# Side-chain changes in a minibinder against ribosomal protein bS6

The target is the bacterial small ribosomal subunit protein bS6.

Target sequence: MNTYELTLLFPDGKDAKEKTRVVKMIEDFVKKHKGSLLKTESWGTKNLAYPIKKQVTAEYEHFVLSLESTDQPELERFLSLDEYLLRYLVVRV

Starting minibinder: SEEFRREVIRAIMEFQGPGGSNYIDAEVYEAYEEAGDTPAQAALKILKKYAEDPDEENLKALEALIQ

This is the structural model for those sequences.
């Protein structure tokens, strides 16, 4: 069981239902794999130096979660395939 | 510190190109903090060293902000 920090970028103000869906998928994934969602935090909206999927701003969401190291790659797989999410970064703490 | 890492992550996510790294160990950030780097300087070094396919124009933009 490792602690990870997950930072997500979402389209700024485009579709709150889609953002909610992605956050719920993360919550469900962590729960299903017997991890824990330890902390969530909105980092607000920031400009992007490089447009991502034609977006020049993004909403940042930050998560601290626990997962087995064997489960973390599967979470990344789901994040990488999501059509609404602009970008993610995983930090192993 | 958590605050330093948070600022570094924010800069990385802002300036990272399409082929940037999606995974980093926290020890990397702490080493830069101990060396005296600002969060922007650390982000630049991480993007130069650890990015799989760095976008040179984005890196140049980050360098300009540090100046």
């Amino acid at each position: 069981m490792n602690t990870y920090e997950l930072t997500l970028l979402f389209p700024d103000g485009k579709d709150a239902k889609e953002k909610t869906r992605v956050v719920k998928m993360i919550e469900d994934f962590v729960k299903k794999h017997k991890g824990s969602l330890l902390k969530t935090e909105s980092w607000g909206t920031k400009n992007l130096a490089y447009p991502i999927k034609k977006q020049v701003t993004a909403e940042y969401e930050h998560f601290v979660l626990s997962l087995e190291s064997t489960d973390q790659p599967e979470l990344e797989r789901f994040l990488s395939l999501d059509e609404y999410l602009l970008r993610y970064l995983v930090v192993r703490v | 510190s958590e605050e330093f890492r948070r600022e570094v992550i924010r800069a990385i996510m802002e300036f990272q190109g399409p082929g940037g790294s999606n995974y980093i160990d926290a020890e990397v950030y702490e080493a830069y903090e101990e060396a005296g780097d600002t969060p922007a300087q650390a982000a630049l070094k991480i993007l130069k060293k650890y990015a799989e396919d760095p976008d040179e124009e984005n890196l140049k933009a980050l360098e300009a902000l540090i100046q």

Every structure and binding outcome here is predicted by computation, and none is measured.

## M13E and Y23E

Next to the starting design, which is the first parent, the M13E/Y23E mutant is predicted to bind worse. Binder Met13, in helix 1, rests against target Thr7, Leu9, Tyr60, Arg87, Tyr88 and Leu89, while Tyr23, on the binder's strand, meets target Tyr4, Gln72, Val90 and Arg92. Burying charge at either site is probably costly, but the mutant cannot be placed reliably, and neither change can be blamed alone. The parent stays.

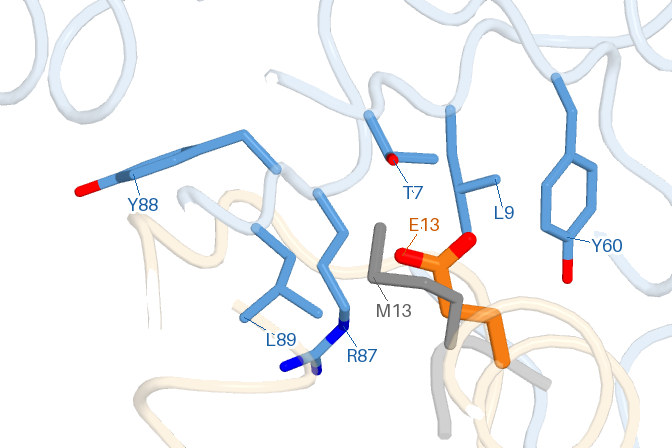
M13E laid onto the parent's pose, with the old side chain gray, the new one orange, and target residues including Tyr60 and Leu89 blue. Here and below, any dashes link polar atoms that lie close in one sampled model; the description keeps to bonds found in a majority of the models.

## I9L and R10L

Following I9L and R10L, the modelled complex shows essentially unchanged binding. In the binder's first helix, Leu9 keeps isoleucine's contacts with target Leu89 and Val91 but loses Thr7 and Trp43. Binder Leu10 removes a positive charge near target Lys46 and reaches Trp43 and Tyr60. Gains and losses may cancel, and neither change is kept.

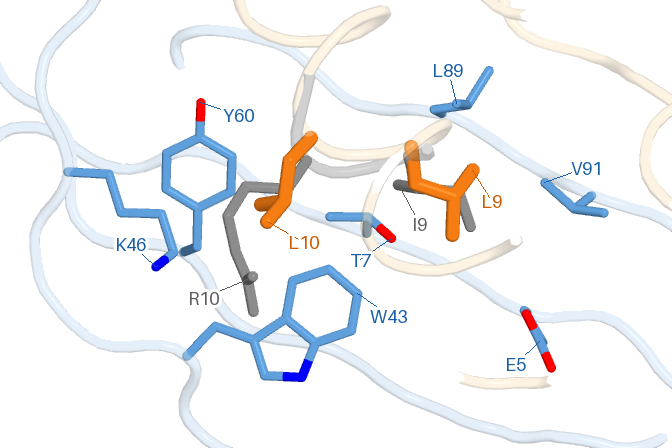
I9L and R10L with target Trp43, Lys46, Tyr60, Leu89 and Val91.

## E14K

The model says E14K leaves the interface about as strong as before. Like glutamate, binder Lys14 touches target Leu48 and forms a backbone hydrogen bond with Ala49, though it no longer packs against that alanine. A bond between backbones can survive a charge reversal, which may explain the tolerance. The parent keeps Glu14.

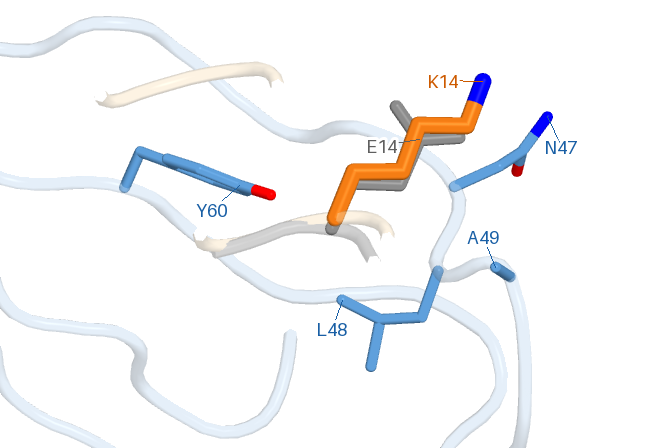
E14K with target Asn47, Leu48, Ala49 and Tyr60.

## E57D

Under E57D, predicted affinity holds steady. Neither acid at this position in binder helix 4 makes lasting contact with the target, so shortening the side chain probably has little to disturb. The change is dropped.

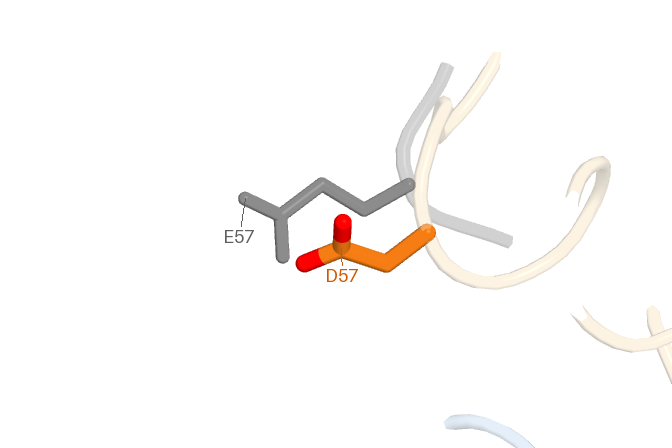
E57D, with no target residue close enough to draw.

## I24E

The I24E mutant shows about the same computed binding as the parent. Binder Ile24 pairs its backbone with target Val90 and Arg92, whereas Glu24 only grazes target Val91 and Arg92. Binder Asn22 and Tyr23 also lose hydrogen bonds. New contacts along helix 1, including binder Ile12 against target Leu89, may offset the looser strand. Ile24 stays in the parent.

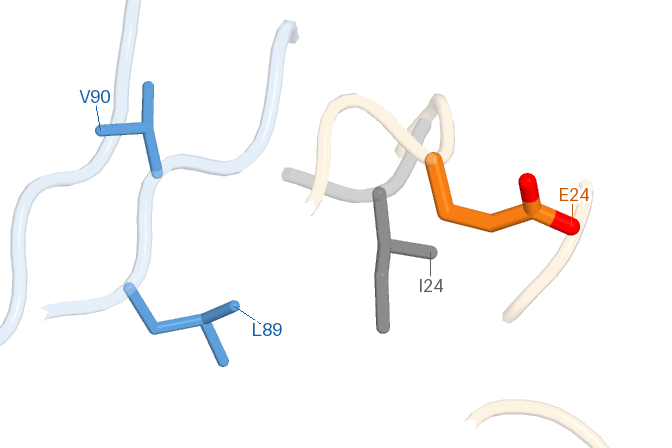
I24E with target Leu89 and Val90.

## N58M

Next to the parent, the N58M mutant is predicted to bind about equally well. Asn58, in binder helix 4, leans on target Tyr50, and methionine does likewise. The longer, less polar side chain finds no additional partner and is not kept.

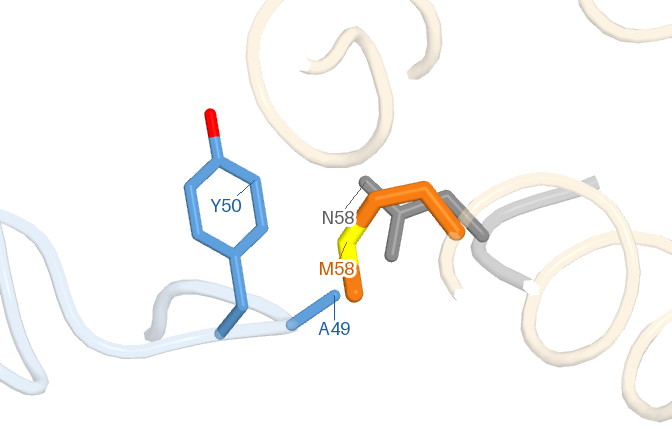
N58M with target Ala49 and Tyr50.

## M13S and Y23Q

Following M13S and Y23Q, the complex shows impaired predicted binding. The mutant's placement is too uncertain to assign contacts. Serine is probably too small to replace binder Met13 beside target Tyr60 and Leu89, and glutamine lacks the ring that binder Tyr23 lays against target Tyr4 and Val90. Either loss could matter, and the parent stands.

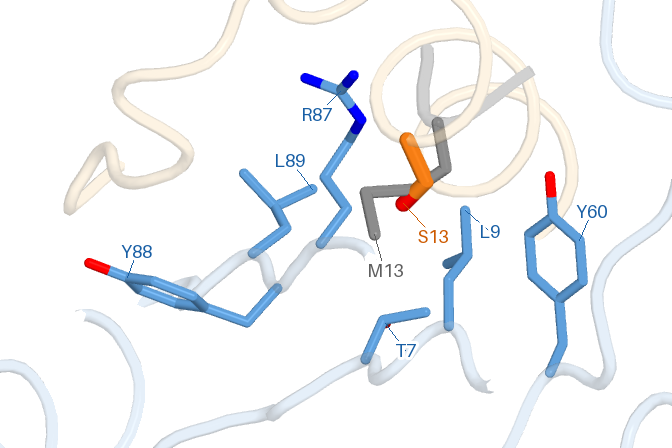
M13S with target Thr7, Leu9, Tyr60 and Leu89.

## N58L

The model says N58L leaves the strength of the interface intact. Binder Leu58 contacts target Tyr50 just as asparagine does. As with methionine, extra hydrophobicity seems to buy nothing here, so the parent is unchanged.

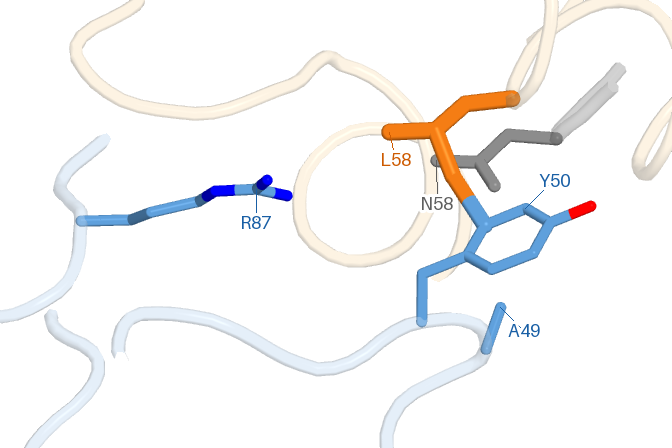
N58L with target Ala49, Tyr50 and Arg87.

## M13L

Under M13L, predicted affinity goes up. Binder Leu13 retains methionine's contacts with target Thr7, Leu9, Tyr60, Tyr88 and Leu89, losing Arg87, and binder Ile12 now settles against target Leu89. Leucine is similarly hydrophobic but less flexible, so it may fill this patch while giving up less freedom of motion. This mutant becomes the parent.

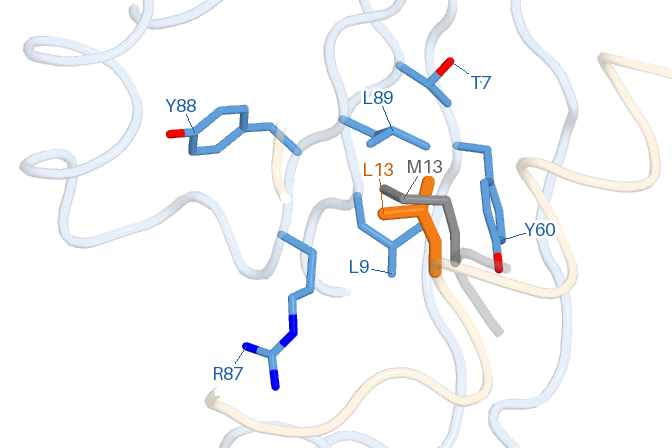
M13L with target Thr7, Leu9, Tyr60, Tyr88 and Leu89.

## E57M

The E57M mutant shows essentially unchanged binding in the model. In the current parent, Glu57 touches target Tyr50, but methionine makes no persistent contact. That touch therefore appears dispensable. The change is not carried forward.

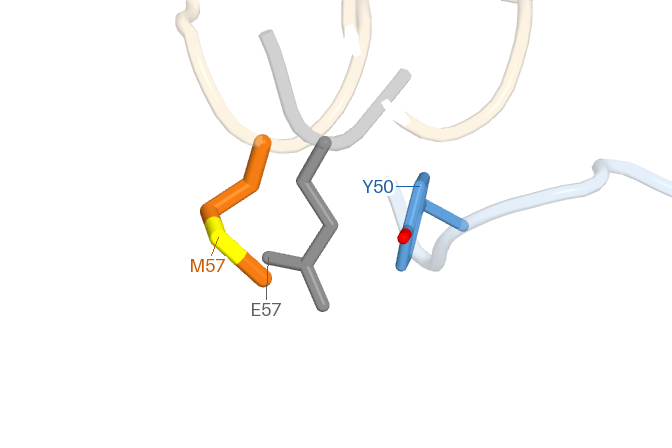
E57M with target Tyr50.

## E14M and A61R

Next to the parent, the E14M/A61R mutant is predicted to bind better. Binder Met14 still lies against target Leu48 and Ala49, trading glutamate's hydrogen bond to the Ala49 backbone for one from its own backbone to target Tyr50. In helix 4, binder Arg61 reaches that tyrosine, which alanine does not, and binder Asn58 gains a hydrogen bond to it. Fuller engagement of the tyrosine may explain the gain, though the changes are not tested separately. Both enter the parent.

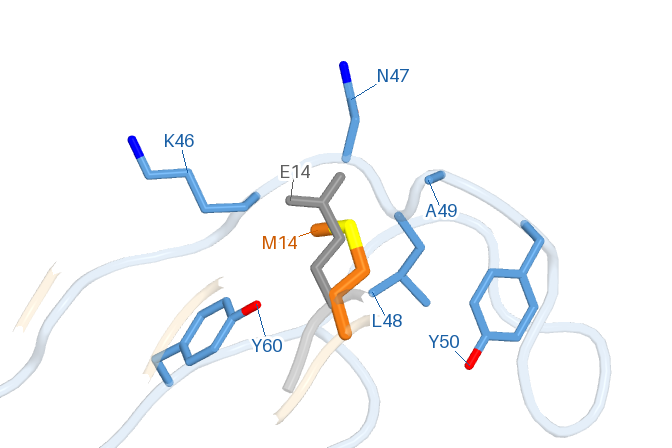
E14M with target Leu48, Ala49 and Tyr50.

## R6H and G20A

Following R6H and G20A, computed binding is about the same. Binder His6 keeps arginine's contact with target Trp43, adds His62 and hydrogen-bonds to target Glu5. In the binder's loop, Ala20 loses glycine's faint contact with target Tyr88. Backbone hydrogen bonds are both gained and lost elsewhere, suggesting an even trade. Neither change is kept.

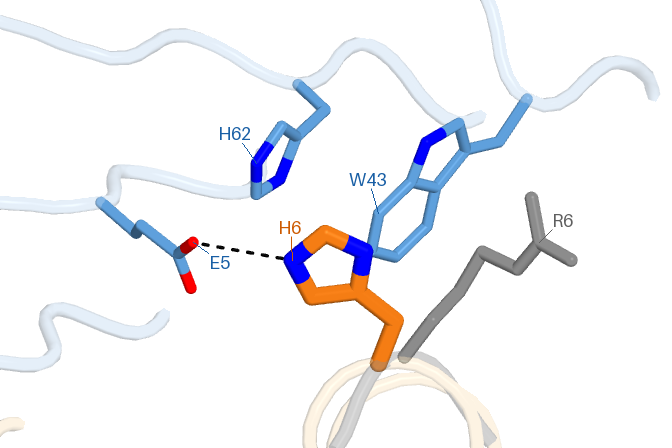
R6H with target Glu5, Trp43 and His62.

## I12F and G20Y

The model says I12F with G20Y weakens the interface. Binder Phe12 meets target Leu89 as isoleucine does. Binder Tyr20, replacing a glycine that only brushes target Tyr88, meets the same leucine and pairs its backbone with target Val90. The binder shifts, and its Gln16 and Gly17 lose hold of target Arg87. The added rings may crowd this corner, though either could be responsible. The parent stays.

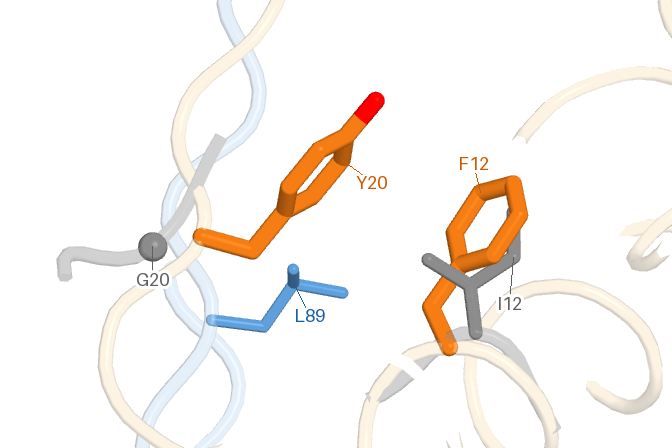
G20Y and I12F with target Leu89, the old binder laid onto the new pose.

## M14E and Y29I

Under M14E and Y29I, predicted affinity rises sharply. Restored binder Glu14 regains the hydrogen bond to the backbone of target Ala49 that methionine lacks. In helix 2, binder Ile29 takes over tyrosine's contact with target Val91. Binder Ile24 now joins it there, and binder Arg10 bonds to the backbone of target Trp43. The smaller side chain at position 29 may permit closer packing, but its contribution cannot be separated from glutamate's. This mutant becomes the parent.

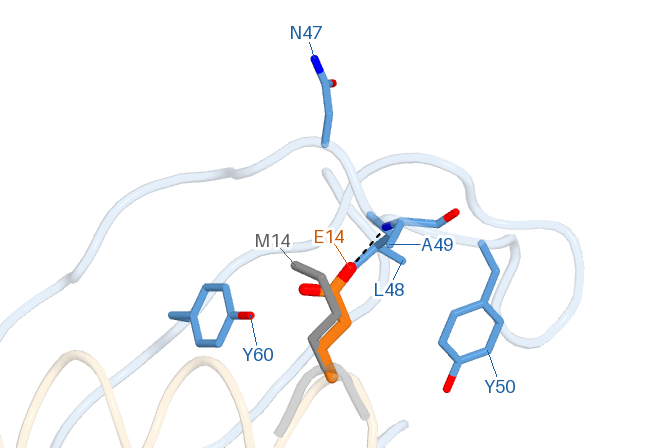
M14E with target Leu48, Ala49 and Tyr50.

## E14V

The E14V mutant shows reduced predicted binding. Binder Val14 rests on target Tyr50 but gives up glutamate's contact with target Leu48 and its bond to the Ala49 backbone. Binder Arg10 also loses hydrogen bonds to target Trp43 and Tyr60. Glutamate, lysine and methionine all reach target Leu48, so valine's short, branched shape, also less suited to a helix, is a plausible cause. The parent keeps Glu14.

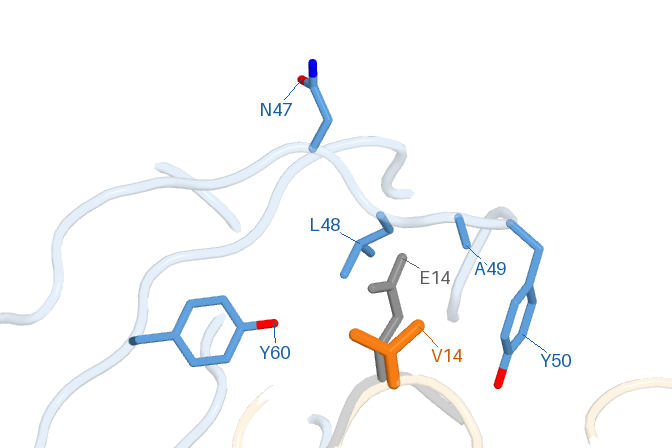
E14V with target Leu48, Ala49, Tyr50 and Tyr60.

## N22Y and N58K

Next to the parent, the N22Y/N58K mutant is predicted to bind far worse. In the loop, binder Tyr22 preserves the backbone pairing with target Val90 and adds contact with Tyr88. Binder Lys58 still touches target Tyr50, but loses asparagine's hydrogen bond to it and brings positive charge near target Arg87. Repulsion would fit the earlier tolerance of uncharged methionine and leucine, although the bulky new tyrosine may share the blame. Both changes are dropped.

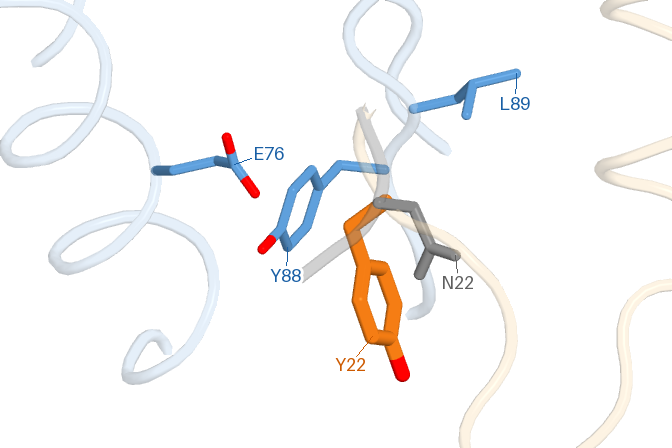
N22Y with target Glu76, Tyr88 and Leu89.

## L13R

Following L13R, the modelled complex shows severely impaired binding. Binder Arg13 still contacts target Tyr60 and Leu89 and bonds to the Tyr88 backbone, but it loses leucine's packing against target Thr7, Arg87 and Tyr88. Its charge now sits close to the target's arginine. Repulsion and the cost of burying a charge probably outweigh the new hydrogen bond. The parent keeps Leu13.

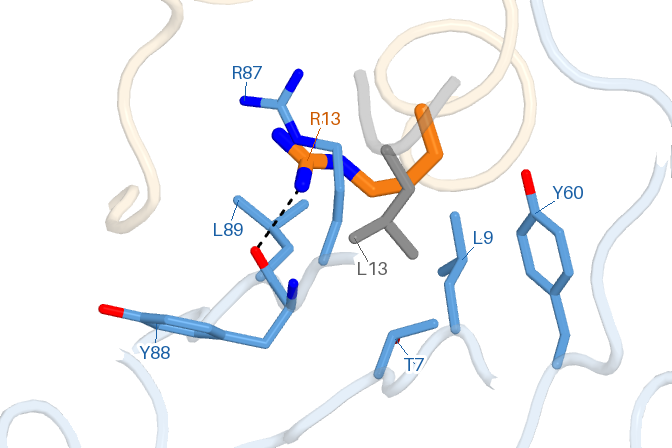
L13R with target Tyr60, Arg87, Tyr88 and Leu89.

## S21P

The model says S21P strengthens the interface. Binder Ser21 has no stable target contact, and proline only skims target Leu89. Its neighbours gain hydrogen bonds, however: binder Gln16 to target Arg87, and binder Gln16 and Asn22 to the backbone of target Tyr88. Proline restricts backbone motion and may hold the loop in a shape that suits these bonds. The change is kept.

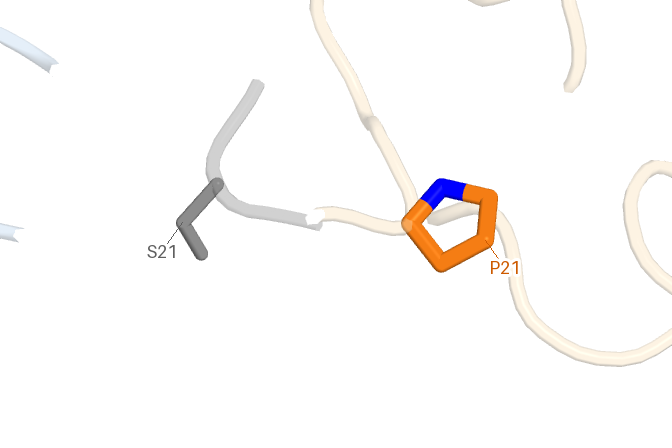
S21P, with the old binder laid onto the new pose and no target residue close enough to draw.

## The design with M13L, S21P, Y29I and A61R

The best design overall carries M13L, S21P, Y29I and A61R, with position 14 back at glutamate. Its interface is modelled with confidence, and it is predicted to bind far better than the start.

Final sequence: SEEFRREVIRAILEFQGPGGPNYIDAEVIEAYEEAGDTPAQAALKILKKYAEDPDEENLKRLEALIQ

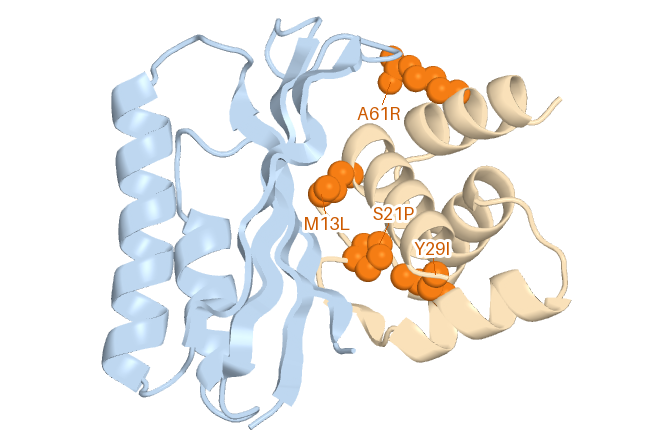
The whole final complex, with the target pale blue, the binder pale orange, and side chains that differ from the start as orange spheres.

## What bS6 wants from a binder

The predictions favor a helix that lays hydrophobic side chains across the target's strands. Binder position 13 is the clearest case: facing target Thr7, Tyr60 and Leu89, leucine outperforms methionine, while arginine fares far worse. Binder Ile9 and Ile12 extend this packing, and Arg6 and Arg10 cover target Trp43. At binder position 14, the models prefer a side chain long enough to reach target Leu48. In the final complex, glutamate there also bonds to the backbone of target Ala49 and forms a salt bridge with target Lys46.

Beside the helix, binder Asn22, Ile24 and Ala26 pair their backbones with the target strand bearing Val90 and Arg92, although position 24 tolerates glutamate. Binder Tyr23 adds broad aromatic packing, but is never changed alone. Proline is favored at binder position 21, probably for shaping the loop. Binder Ile29 against target Val91 and binder Arg61 against target Tyr50 belong to favored pairs of changes, so their individual value remains uncertain.

The predictions argue against charge at binder position 13 and a short, branched residue at 14. Less certainly, because the evidence comes from double mutants, they disfavor serine at 13, glutamate or glutamine at 23, large rings at 12, 20 and 22, and positive charge at 58 near target Arg87.